# A minibinder against a ferritin-like domain-containing protein

A phenylalanine near the target's N terminus marked this site, lying against the first helix of a 66-residue minibinder. The target was a ferritin-like domain-containing protein from Alphaproteobacteria. However plausible they seem, the structures and binding effects described here were computed, not measured.

Target sequence: MGLQSAFRARFLDVLASIYIYNEHRGYTSLDRVLEAVRARCADNPAFIAEVEKHRADEEKHYRMFKRWFELQGRMPLKVDRTCGHIDHFIESVFGCTIDELDTDAIIADGDEFEKLCRVIMITEQRGMEQVEVLLKNPHIRSDKAMKRIFEVVERDEPDHYRPYERWLQANGRRPKPRWRELWTDYWIHKSLMLAKLPAVFINRRNARLTSWPDEDPQAYAI

Starting binder: MISFNEQALVLFVVYEESKKNGDDDDEAAAKAVIVVTLYSIIKSINDDDDDDDKIIKISKYLLKKL

A model of the two together, with the target as the first chain:
């Protein structure tokens, strides 16, 4: 295998491993977000339906990356929440992991619910911007299946942040991102791109998943 | 500013070349980090966009100088 082909293979392997983690993390976390949205926004069935579509799209994207790995004949690299933008964002803004979020407290406190909506909106806008960059990348463009996955992701992304944006504009006391939230997003993104992703990339001893997370809830467990 | 794609290519090239020279995984990773840091400094001074072939050549050159 030539140097450029070997590099392309590693680049796609790492990228897809991080994306499949984040897509799975996304749709499983959105089940809890939906609990809060259904409770606080019961009189807004359109917004509920848009968040349901968001969750369904994240699962669809996960399954597309899963299929890509199946066609490659290998399992994804086993990454963890240190590779998740939303994991870092929730930890920074709420002071706990996504798994520790108190859904009842978010339902009870409108400021906390608005903050959750802003975090999701900012994260999804970041994701859209990242996908636009990735679709220009020659290594992604040269893999027809990977290119198709990111085209579907790009098509779907406006529907993932616009519902929260509209809801906040119509209903929120703080509908626009706060400067601290934008600063947090920026530094999380920089840390992931400049430190975490290169670290995953260089680590040739990364283990691979032994089971799929949609089939085994302990797939990402230590 | 060095892009992730440029970082990844430098890391990959240096790691593979280091392994060819007999370095173990830890030595290869350490040299790759050193070279990507040096390349980032050079890129910040020069600000020219490098294609993949040029990045490969610079990476091998910097590794040789270690």
């Amino acid at each position: 295998m030539g140097l450029q082909s070997a590099f392309r293979a590693r680049f796609l392997d790492v990228l897809a491993s991080i994306y499949i983690y984040n897509e799975h993390r996304g749709y499983t976390s959105l089940d809890r977000v939906l609990e809060a949205v259904r409770a606080r926004c019961a009189d807004n069935p359109a917004f509920i339906a848009e968040v349901e579509k968001h969750r369904a799209d994240e699962e669809k994207h996960y399954r597309m990356f899963k299929r890509w790995f199946e066609l490659q004949g290998r399992m994804p690299l086993k990454v963890d929440r240190t590779c998740g933008h939303i994991d870092h964002f929730i930890e920074s803004v709420f002071g706990c992991t996504i798994d520790e979020l108190d859904t009842d407290a978010i339902i009870a406190d409108g400021d906390e619910f608005e903050k959750l909506c802003r975090v999701i909106m900012i994260t999804e806008q970041r994701g859209m911007e990242q996908v636009e960059v990735l679709l220009k990348n020659p290594h992604i463009r040269s893999d027809k299946a990977m290119k198709r996955i990111f085209e579907v992701v790009e098509r779907d992304e406006p529907d993932h942040y616009r519902p929260y944006e509209r809801w906040l504009q119509a209903n929120g006391r703080r509908p626009k991102p706060r400067w601290r939230e934008l600063w947090t997003d920026y530094w999380i993104h920089k840390s992931l791109m400049l430190a975490k992703l290169p670290a995953v990339f260089i680590n040739r001893r990364n283990a691979r998943l032994t089971s799929w997370p949609d089939e085994d809830p302990q797939a990402y467990a230590i | 500013m060095i892009s992730f794609n440029e970082q990844a290519l430098v890391l990959f090239v240096v790691y593979e070349e280091s392994k060819k020279n007999g370095d173990d995984d830890d030595e290869a990773a350490a040299k790759a980090v050193i070279v990507v840091t040096l390349y980032s400094i050079i890129k910040s001074i020069n600000d020219d966009d490098d294609d993949d072939d040029k990045i490969i050549k610079i990476s091998k050159y910097l590794l040789k100088k270690l």

That phenylalanine, target F7, met binder A8, L9 and F12. Binder F4 and L11 covered a hydrophobic surface formed by target F11, L197, P198, F201 and I202, while acidic binder residues paired with target R204 and R205. Every change below was made in the binder, each variant starting from the running best.

## Helix 1 and the flanking helices

Given Q to K at position 7 and K to I at position 19, the model expected greatly diminished binding. Binder Q7 had grazed target M193, L194 and P198, while binder K19 had no lasting contact. The variant could not be placed reliably. A charge beside that nonpolar patch may have been costly, but the changes were not separated, and neither was kept.

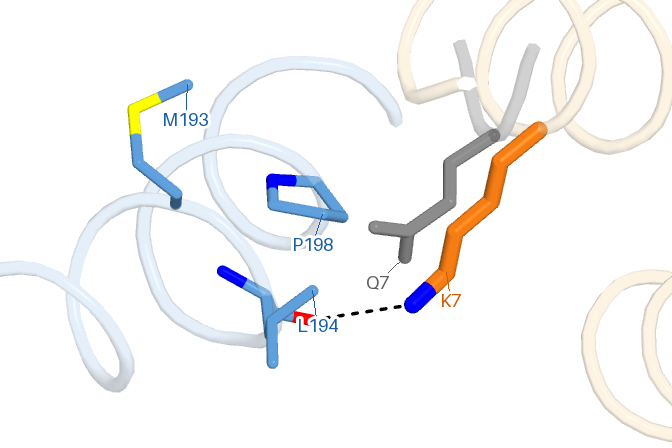
Q to K at position 7 near target M193, L194 and P198, with the old side chain gray, the new one orange and target residues blue. Only one of the repeated predictions is pictured each time, with dashes for its possible hydrogen bonds; a bond that most other predictions lack is treated as absent in the text.

The variant with Q to M at position 7 and S to D at position 44 looked like a better predicted binder than the running best. Binder M7 settled against target M193, L197 and P198, and D44 formed a salt bridge to target K190 where serine had been idle. Binder M1 also gained contacts with target Y186, H189 and K190. Either the flexible nonpolar side chain or the charge pair could have helped, and both were carried forward.

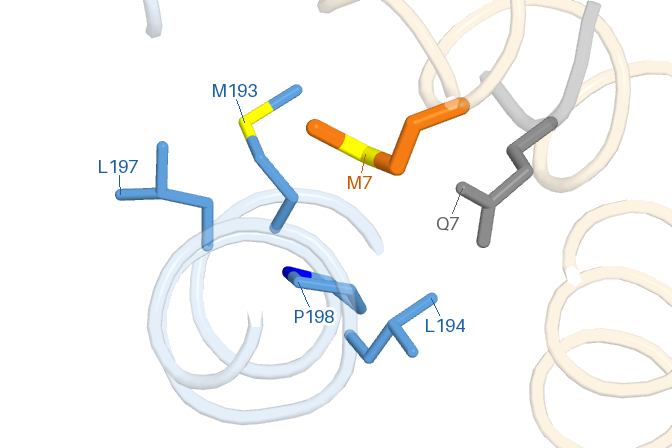
Q to M at position 7, with target M193, L194, L197 and P198.

With S to N at position 3 and D to M at position 52, predicted engagement with the target likely intensified. Binder S3 had only brushed target M193, whereas N3 rested on target V133. Binder D52 had skimmed target H139, whereas M52 lay against target F7, P138 and H139, rings that plausibly suited methionine better than a short acid. Binder I2 also gained a backbone hydrogen bond to target H189. Both changes entered the running best, their shares of the gain unknown.

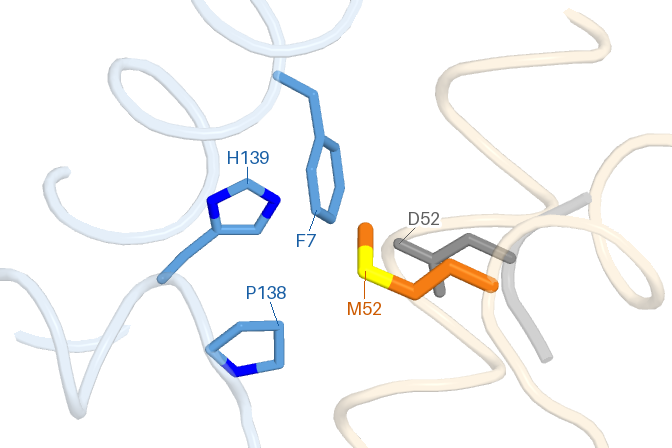
D to M at position 52, with target F7, P138 and H139.

## The N-terminal loop and the face of helix 1

M to H at position 1 with M to Y at position 7 was predicted to be a large setback. Binder M1 had rested on target Y186 and H189, and M7 on the patch around target M193. No dependable pose emerged, so crowding by the rigid tyrosine ring was only a possible cause.

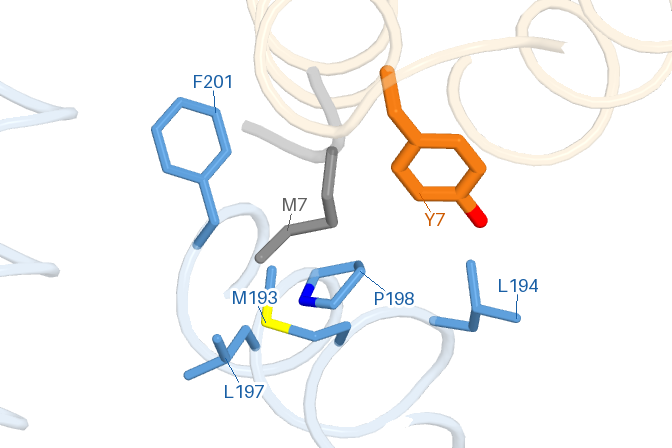
M to Y at position 7, with target M193, L197, P198 and F201.

Given M to H at position 1 and M to I at position 52, the model expected diminished binding. Binder H1 only skimmed target Y186 and K190, and I52 only skimmed target Q4 and P138. Both methionines had packed more closely, suggesting that their flexible reach mattered at one site or both. They stayed.

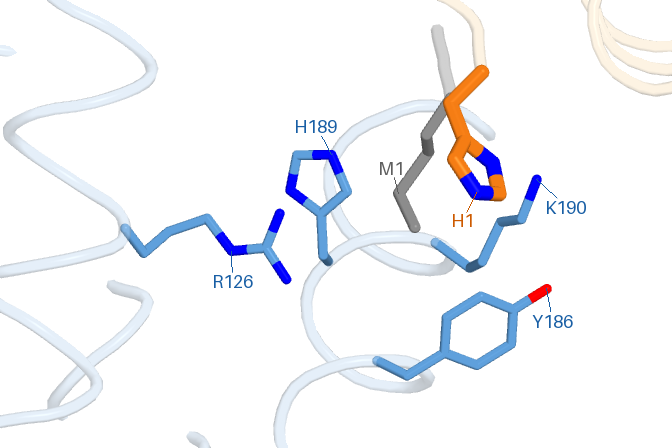
M to H at position 1, with target R126, Y186, H189 and K190.

The variant with M to Y at position 7 and Y to L at position 15 looked like a far worse predicted binder than the running best. Binder M7 had covered target M193, L197 and P198, and Y15 had leaned on target R204. Again no reliable pose was found, casting suspicion on the shared tyrosine at position 7, although it was never tried alone.

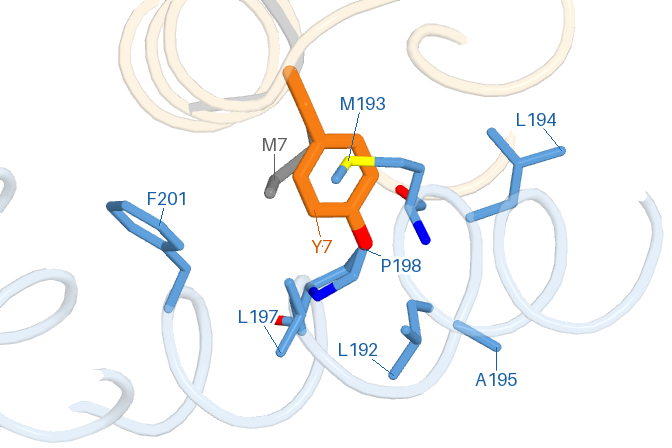
M to Y at position 7, with the variant laid onto the earlier design's pose beside target M193, L194, L197 and P198.

With F to A at position 12 and V to I at position 33, modelled engagement likely faded. Binder F12 had spanned target L3, A6 and F7, while A12 touched target F7 and F201. Binder position 33 traded faint contact with target L194 and P198 for packing against target I202, and binder Y15 left target R204. Losing the ring's broad coverage probably outweighed any gain, and the variant was dropped.

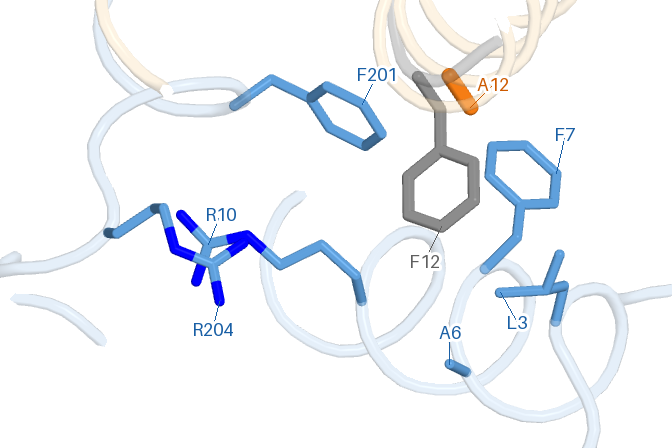
F to A at position 12, with target L3, A6, F7 and F201.

M to Q at position 1 was, by prediction, a large setback. Binder M1 had lain against target Y186 and H189, but Q1 found no stable partner. The pose shifted, and binder I2 lost its hydrogen bond to target H189 and its contact with target M193. Glutamine is similar in length but polar, so this lone change suggested that nonpolar packing held the binder's N terminus in place.

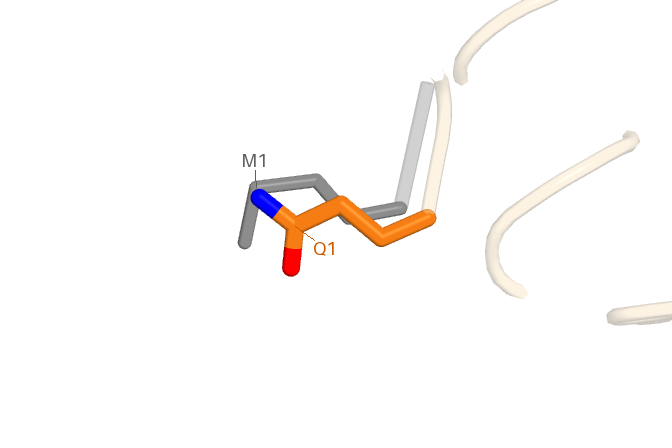
M to Q at position 1, with the old binder laid onto the new pose and no target residue near enough to draw.

## Helix 1 opposite target F7

Given N to F at position 5 and M to E at position 7, the model expected sharply diminished binding. Binder N5 had hydrogen-bonded to target N137 and the backbone of target V133, bonds that F5 exchanged for contact with target F7 and H139. Binder E7 retained only target P198 from methionine's patch. Lost hydrogen bonds and an acid on a nonpolar surface were both plausible causes.

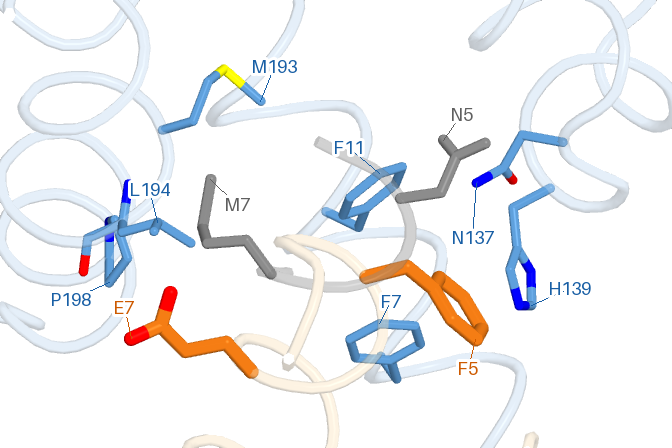
N to F at position 5 and M to E at position 7, with target F7, N137, H139, M193 and P198.

The variant with A to S at position 8 and M to D at position 52 looked like a much worse predicted binder than the running best. Binder A8 had sat against target F7, F11 and F201. In a shifted pose, S8 touched target F11 and hydrogen-bonded to target N137, while D52 lost methionine's hold on target F7, P138 and H139. Both changes added polarity at largely nonpolar contacts, and this variant could not apportion the blame.

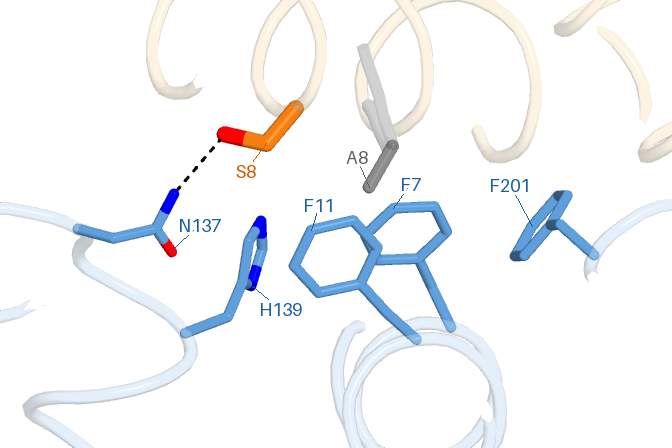
A to S at position 8, with target F7, F11, N137 and F201.

With F to S at position 12 and E to D at position 16, predicted engagement likely faded steeply. Binder S12 kept target F7 but lost target L3 and A6, and D16 lacked the salt bridge from E16 to target R204. The binder shifted, perhaps because the shorter side chains could no longer reach those partners.

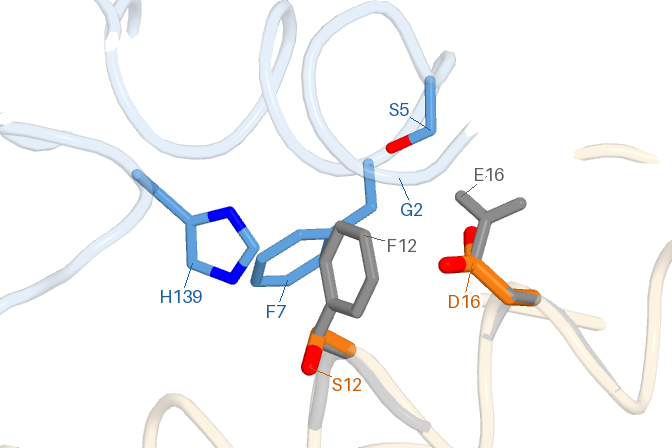
F to S at position 12 and E to D at position 16, with the old binder laid onto the new pose near target G2, S5, F7 and H139.

A to M at position 8 with Y to L at position 15 was computed to be a major setback. Binder M8 lost alanine's contact with target F11 and extended to target L197 and P198, while position 15 moved from target R204 to I202. The pose changed, and binder M1 left target Y186 and H189. Bulk at position 8 may have displaced the helix, though losing the tyrosine could also have contributed.

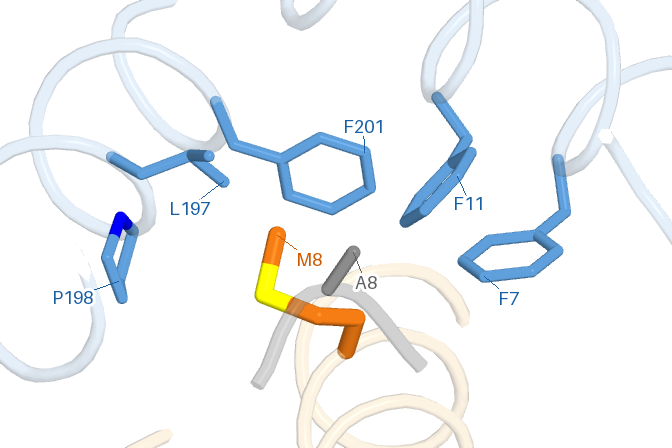
A to M at position 8, with target F7, F11, L197, P198 and F201.

Given L to K at position 9 and F to Y at position 12, the model expected much diminished binding. Binder L9 and F12 had both pressed against target F7, and the variant had no trustworthy placement. A charge or an added hydroxyl may have suited that hydrophobic surface poorly. The running best remained unchanged.

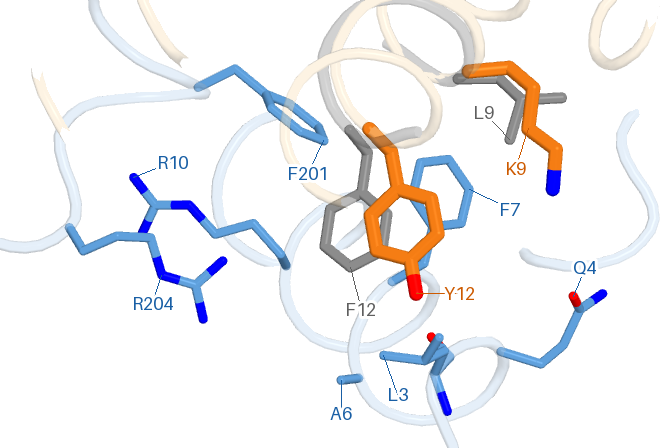
L to K at position 9 and F to Y at position 12, with target L3, A6, F7 and F201.

## Helix 2 and the middle of helix 1

The variant with T to I at position 37 looked like a worse predicted binder than the running best and was set aside. Both side chains merely grazed target L194, so the contacts did not explain the result.

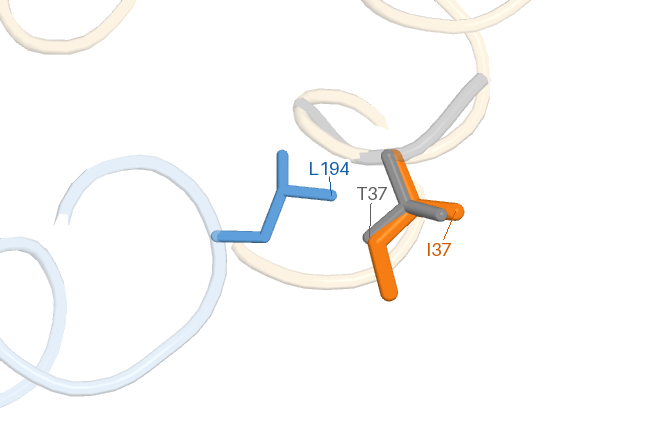
T to I at position 37, with target L194.

With A to S at position 8 alone, predicted engagement likely intensified, and the change was kept. Binder S8 met target F7, F11 and F201 just as alanine had, leaving the gain unexplained by contacts. The result implied that the earlier loss with this serine arose from M to D at position 52, or from the combination.

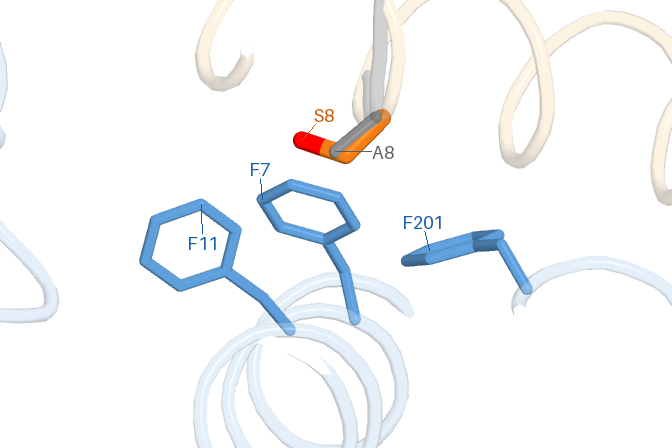
A to S at position 8, with target F7, F11 and F201.

A to S at position 29 with V to L at position 36 was likely a wash for predicted binding. Binder S29 touched target I202 as alanine had. Binder L36 rested on target L194 and P198, where valine had only brushed L194, but the added contact brought no evident net benefit. Neither change was kept.

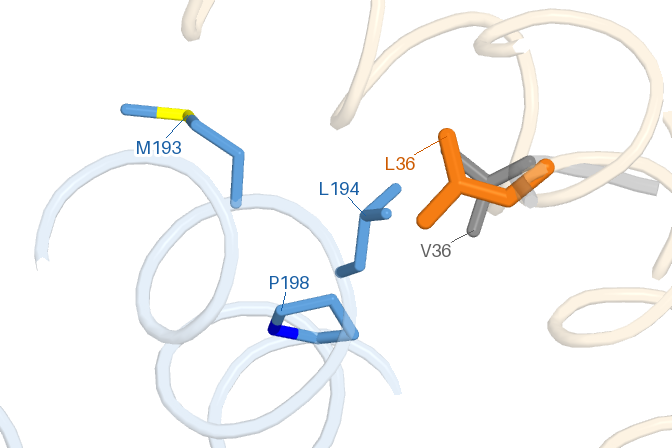
V to L at position 36, with target M193, L194 and P198.

## The whole interface

The overall best carried S to N at position 3, Q to M at position 7, A to S at position 8, S to D at position 44 and D to M at position 52. It was predicted to bind far better than the start, with a confidently modelled interface.

Final binder: MINFNEMSLVLFVVYEESKKNGDDDDEAAAKAVIVVTLYSIIKDINDDDDDMDKIIKISKYLLKKL

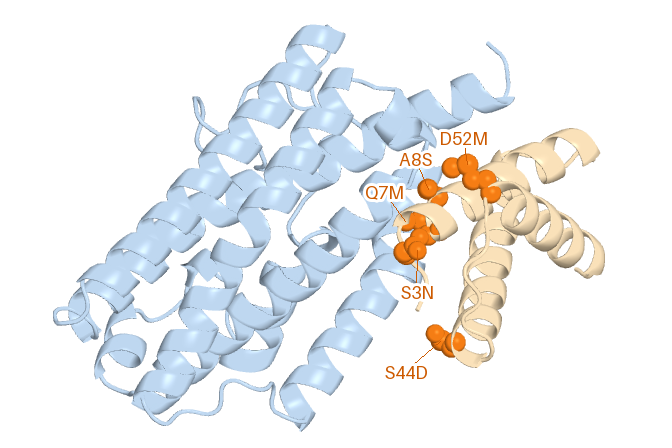
The final complex, with the target pale blue, the binder pale orange and side chains that differ from the start as orange spheres.

The predictions favored a largely hydrophobic helix 1, with binder F4, L9, L11 and F12 covering the surface around target F7, F11 and F201, and a small residue at position 8, where serine did best. They favored methionine at position 1 against target Y186 and H189 and, on the evidence of paired changes, at position 7 against target M193, L197 and P198 and at position 52 against target P138 and H139. The favored design also matched polar partners: binder N5 with target V133 and N137, binder E16 with target R204, and binder D44 with target K190.

The clearest things to avoid were glutamine at position 1 and, less severely, isoleucine at position 37. Paired changes also argued against charge or tyrosine at position 7, bulk at position 8, and replacing binder N5, L9, F12, Y15, E16 or M52 with the residues tried.